Scientist: The target is a USP8 dimerisation domain-containing protein from Steinernema: MNSDVLIVLNPKVRFEQLVAKSTVNVQLHPSMPLMRLIDALCLMKRLYEEYFEARNLEYAYMYGMRILSVSKAVVSRQDYCSSMTHIIENKILSKEFYAQMEQIRDAINHTYAKEAELLSKNMQERREQLLSATVSPESEHA

The starting antibody Fv, numbered sequentially along its heavy (HC) and light (LC) chains, is: VH: QVQLQQSGPELVRPGASVKMSCKASGYTFTDYFMHWVKQRPGQALEWIGMINPSTGSTTLNQKFRGKATLNVDKSSNTAYMQLSSLTSEDSAVYYCARLRTSSAYWGQGTTLTVSS VL: DIQMTQSPASLSASVGETVTITCRASENIPKFLTWYQQKQGKSPQLLVYNANKLAEGVPSRFSGSGSGTQFSLKINSLQPEDFGGYFCQHTLKNPFTFGGGTKLEVK

Colleague: The structures and binding effects are all predictions, and may be mistaken.

Scientist: What does LC N50K do?

Colleague: The asparagine hydrogen-bonds to the target's Q103 and the backbone of its A99. With lysine, predicted binding is far weaker, and no reliable pose emerges. A long, charged side chain probably cannot reproduce the short amide's bonds.

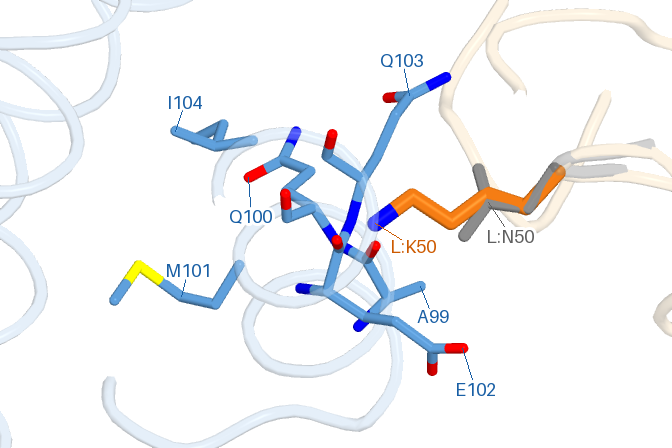
LC N50K overlaid on the parent's pose, with the old side chain gray, the new one orange and target residues A99 to I104 blue. Throughout, dashed lines are the polar contacts of just the one model drawn; the text counts only contacts that most of the models share.

Scientist: And LC N50H?

Colleague: This replaces the same partner of target A99 and Q103, and comes out far behind in the prediction. Its placement is uncertain. Histidine can hydrogen-bond, but its ring may have an unsuitable geometry here.

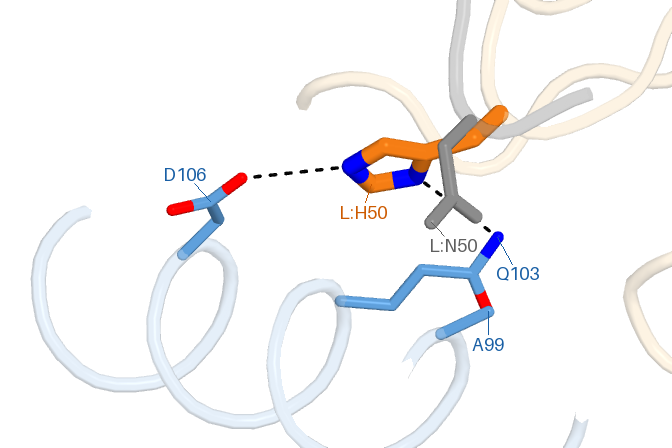
LC N50H beside target A99, Q103 and D106.

Scientist: What about HC R100F with LC F32L?

Colleague: The arginine forms salt bridges with target E49 and E96, while LC F32 rests against target F52, R55, L57, Q103 and A107. The variant is predicted to bind much worse, with no dependable pose. Losing either the charge or the broad aromatic contact could be responsible.

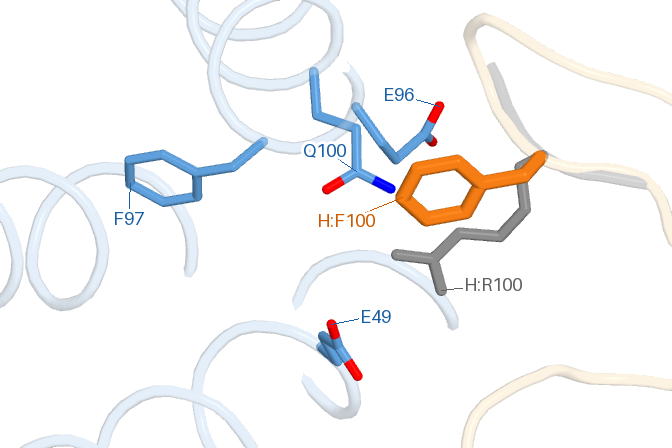
HC R100F overlaid on the parent's pose near target E49, E96, F97 and Q100.

Scientist: How does HC R100P fare?

Colleague: Here only the arginine bridging target E49 and E96 changes. Predicted binding is greatly reduced, and the complex is poorly defined. Proline removes the charge and may also distort the loop.

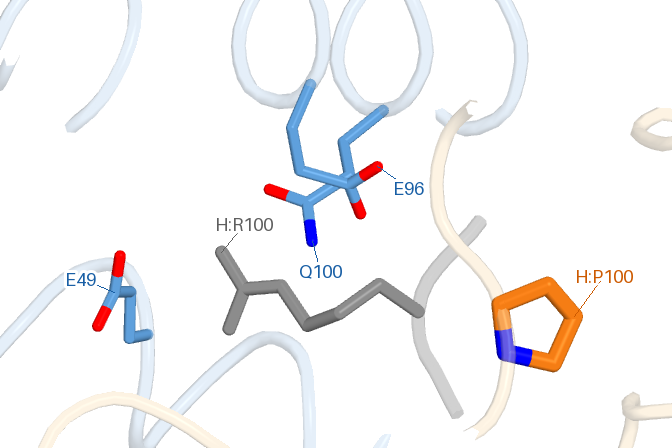
HC R100P overlaid on the parent's pose near target E49, E96 and Q100.

Scientist: And LC N28G together with LC L92G?

Colleague: The asparagine hydrogen-bonds to target H110, and the leucine's backbone to target R55. Predicted binding is essentially unchanged. LC G28 has no lasting contact and LC G92 only grazes R55, while HC D31 gains a salt bridge to target K91. The old side chains seem dispensable, unless effects cancel. The parent stays.

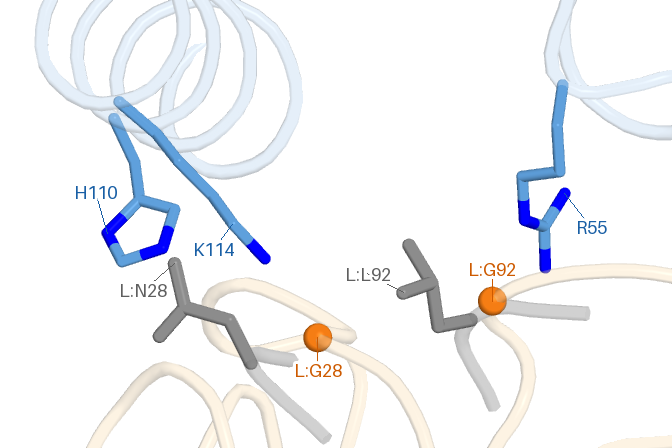
LC N28G and LC L92G with target R55, H110 and K114.

Scientist: What happens with LC K31R?

Colleague: This CDR-L1 lysine just reaches target Q103 and D106. Predicted binding is stronger with arginine, so this variant becomes the parent. It lies against Q103 and forms a salt bridge with D106, probably helped by its longer reach and broader charged tip.

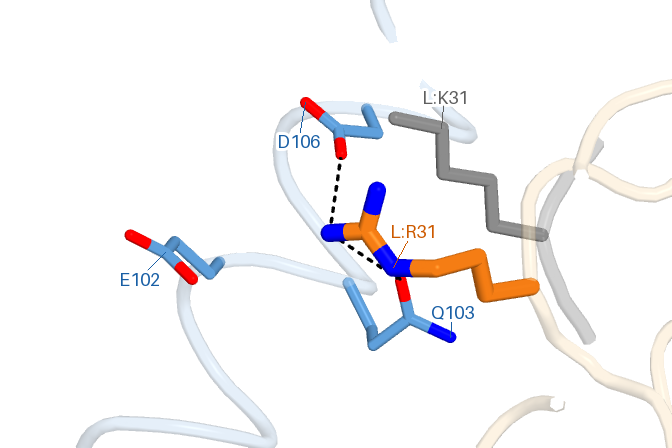
LC K31R beside target E102, Q103 and D106.

Scientist: What about HC N52S?

Colleague: The asparagine, in CDR-H2, only brushes target E50. The variant is far less likely to bind, by the model, and has no trustworthy pose. So faint a contact does not explain so large a loss.

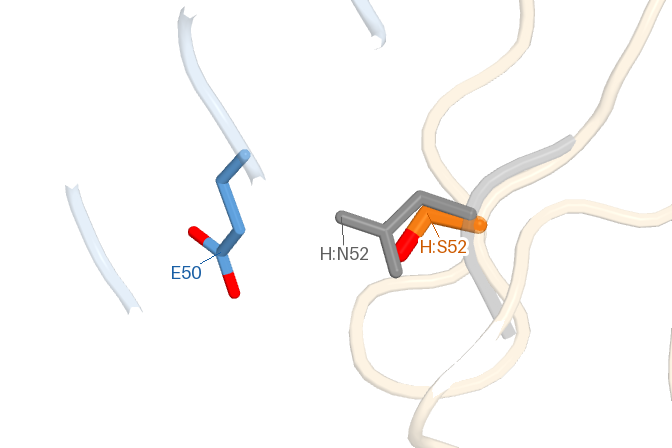
HC N52S overlaid on the parent's pose near target E50.

Scientist: And LC T91L combined with LC K93W?

Colleague: In CDR-L3, the threonine's backbone hydrogen-bonds to target R55, and the lysine has no consistent partner. Predicted binding is much weaker, with no clear docking position. Added bulk may disturb the loop, but neither change is isolated.

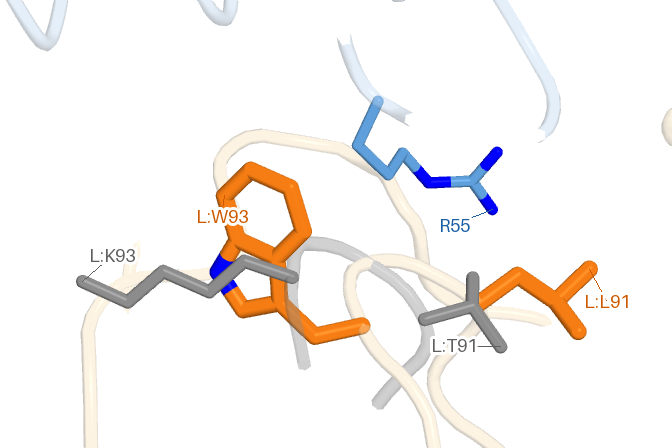
LC T91L and LC K93W with target R55.

Scientist: What does HC R100N give?

Colleague: In the current parent, the arginine pairs with target E49 and E53. Asparagine comes out far behind in the prediction, without a settled pose. Polarity alone apparently cannot replace a long, positive side chain among these glutamates.

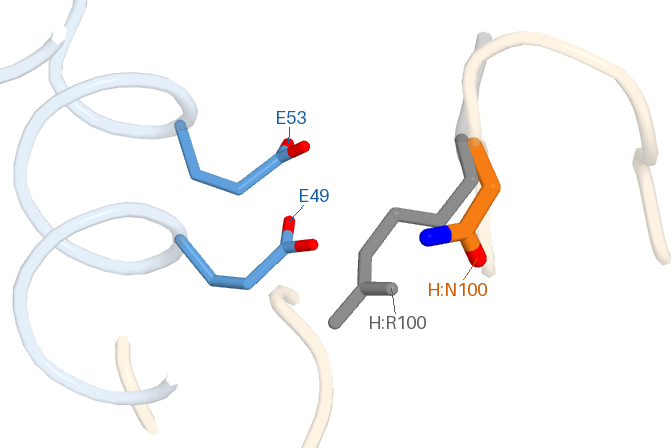
HC R100N overlaid on the parent's pose near target E49 and E53.

Scientist: How about HC S102P?

Colleague: This CDR-H3 serine hydrogen-bonds to target E96. Predicted binding is improved, and the change is carried forward. Proline sits against E96, and new hydrogen bonds link HC F33's backbone to target E53 and LC T91 to target R55. The ring may hold the loop in a useful shape.

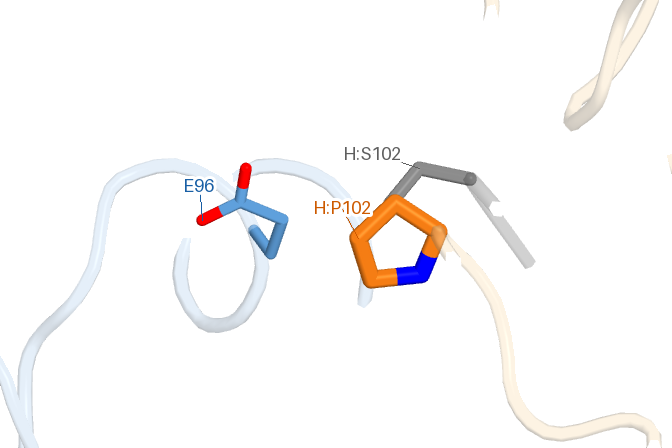
HC S102P beside target E96.

Scientist: And HC D31S?

Colleague: The aspartate, in CDR-H1, makes glancing contact with target R46. Predicted binding stays about the same, so the parent keeps aspartate. Serine skims R46 too, suggesting that the position contributes little in this parent.

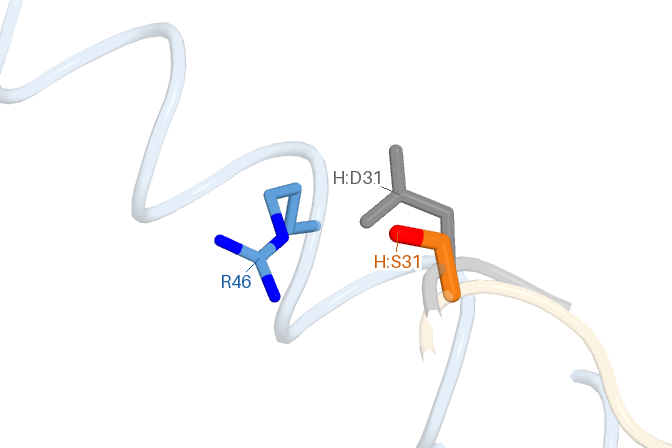
HC D31S beside target R46.

Scientist: What comes of LC N50F with LC L92A?

Colleague: The asparagine hydrogen-bonds to target Q103, and the leucine lightly touches target R55, L57 and A107. This pair is predicted to bind worse. Phenylalanine lies against target A99, Q100 and Q103 without the hydrogen bond, and alanine just reaches R55. That fits a preference for the small amide at LC 50, though the alanine may contribute.

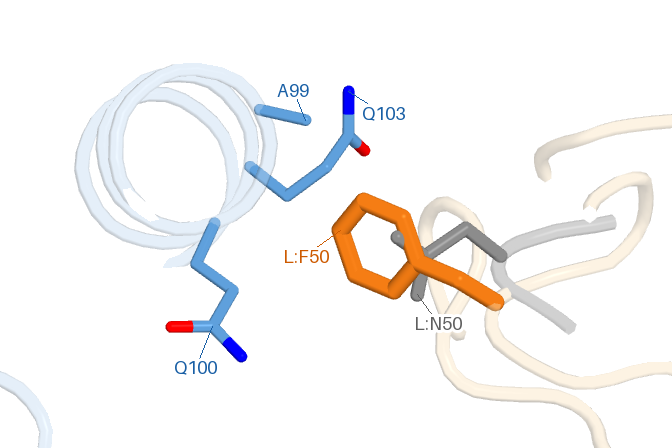
LC N50F beside target A99, Q100 and Q103.

Scientist: And HC M50L with LC T91V?

Colleague: The methionine rests on target A54, and the threonine hydrogen-bonds to target R55 through both backbone and side chain. Predicted binding is reduced. Leucine only grazes target E53, and valine, lacking a hydroxyl, keeps just the backbone bond. Either loss may outweigh gains elsewhere, which include a salt bridge from HC D31 to target R46.

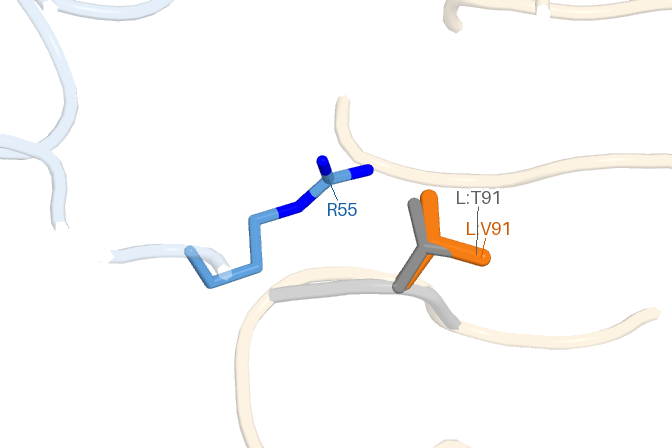
LC T91V beside target R55.

Scientist: What does HC R100F do by itself?

Colleague: The arginine lies along target E49 and pairs with both it and E53. The variant is much less likely to bind, by the model, and cannot be placed reliably. Like proline and asparagine, phenylalanine lacks the positive charge this acidic patch seems to need.

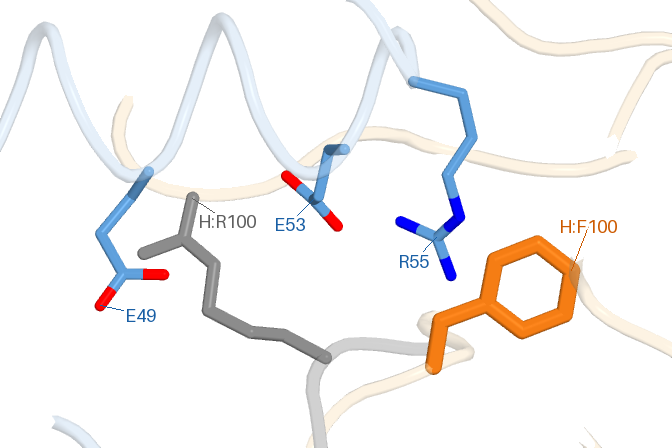
HC R100F overlaid on the parent's pose near target E49, E53 and R55.

Scientist: What about HC S54R with LC N28S?

Colleague: HC S54 hydrogen-bonds to target E50, and LC N28 leans on target H110. The variant comes out ahead in the prediction and becomes the parent. Arginine forms a salt bridge with E50 and lies against target R46 despite their like charges, while the new serine hydrogen-bonds to H110. Either new bond could account for the gain.

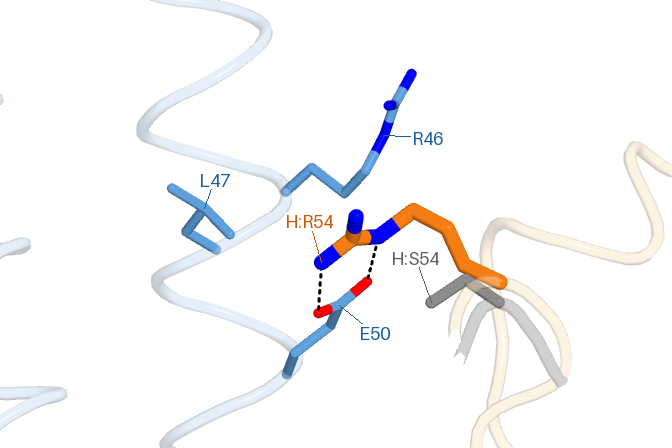
HC S54R beside target R46, L47 and E50.

Scientist: And LC P30L with LC N94F?

Colleague: The proline touches target H110, while the asparagine has no persistent contact. This variant is predicted to bind better, and both changes are kept. Leucine spreads across target D106, A107 and H110, and phenylalanine covers target A54 and R55. Burying more surface probably helps, though their shares cannot be separated.

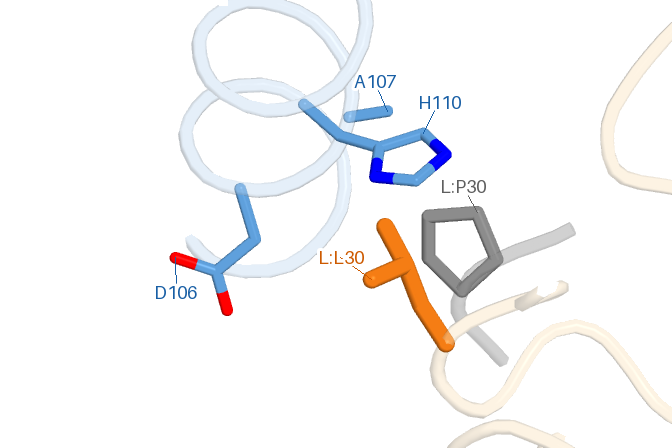
LC P30L beside target D106, A107 and H110.

Scientist: Which design is best overall?

Colleague: That variant, carrying HC S54R and S102P with LC N28S, P30L, K31R and N94F. Its predicted binding is far stronger than the starting design's, and its interface is modelled with confidence. Its sequence is: VH: QVQLQQSGPELVRPGASVKMSCKASGYTFTDYFMHWVKQRPGQALEWIGMINPRTGSTTLNQKFRGKATLNVDKSSNTAYMQLSSLTSEDSAVYYCARLRTPSAYWGQGTTLTVSS VL: DIQMTQSPASLSASVGETVTITCRASESILRFLTWYQQKQGKSPQLLVYNANKLAEGVPSRFSGSGSGTQFSLKINSLQPEDFGGYFCQHTLKFPFTFGGGTKLEVK

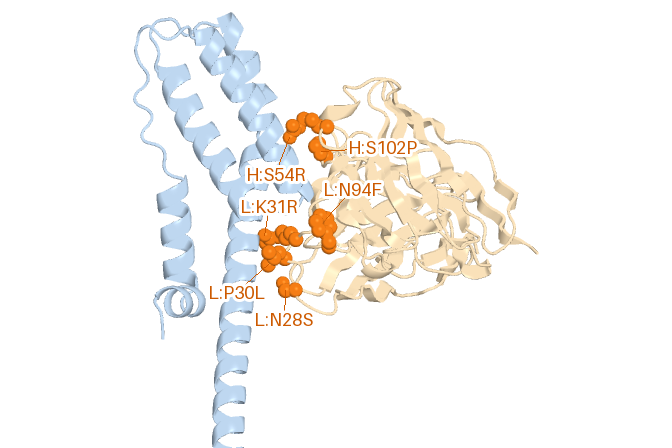
The whole final complex, with the target pale blue, the binder pale orange and side chains that differ from the start as orange spheres.

Scientist: So what does this target want from a binder?

Colleague: The predictions favor arginines facing its acidic helical surfaces: HC R100 at target E49 and E53, and probably HC R54 at target E50. Arginine is also favored at LC 31, although its bridge to target D106 is not among the final design's main contacts.

They favor small polar residues at LC N50, which bonds to target Q103, and HC N52, which in the final design bonds to target E50. Proline suits HC 102, against target E96. Judging only from paired changes, they also favor threonine at LC 91 beside target R55, and hydrophobic cover from LC L30, F32 and F94 around target A107, F52 and A54.

The changes to avoid are neutral replacements for HC R100, larger residues at LC 50 and serine at HC 52. Shrinking LC F32 or making LC 91 hydrophobic also looks unfavorable, though less certainly.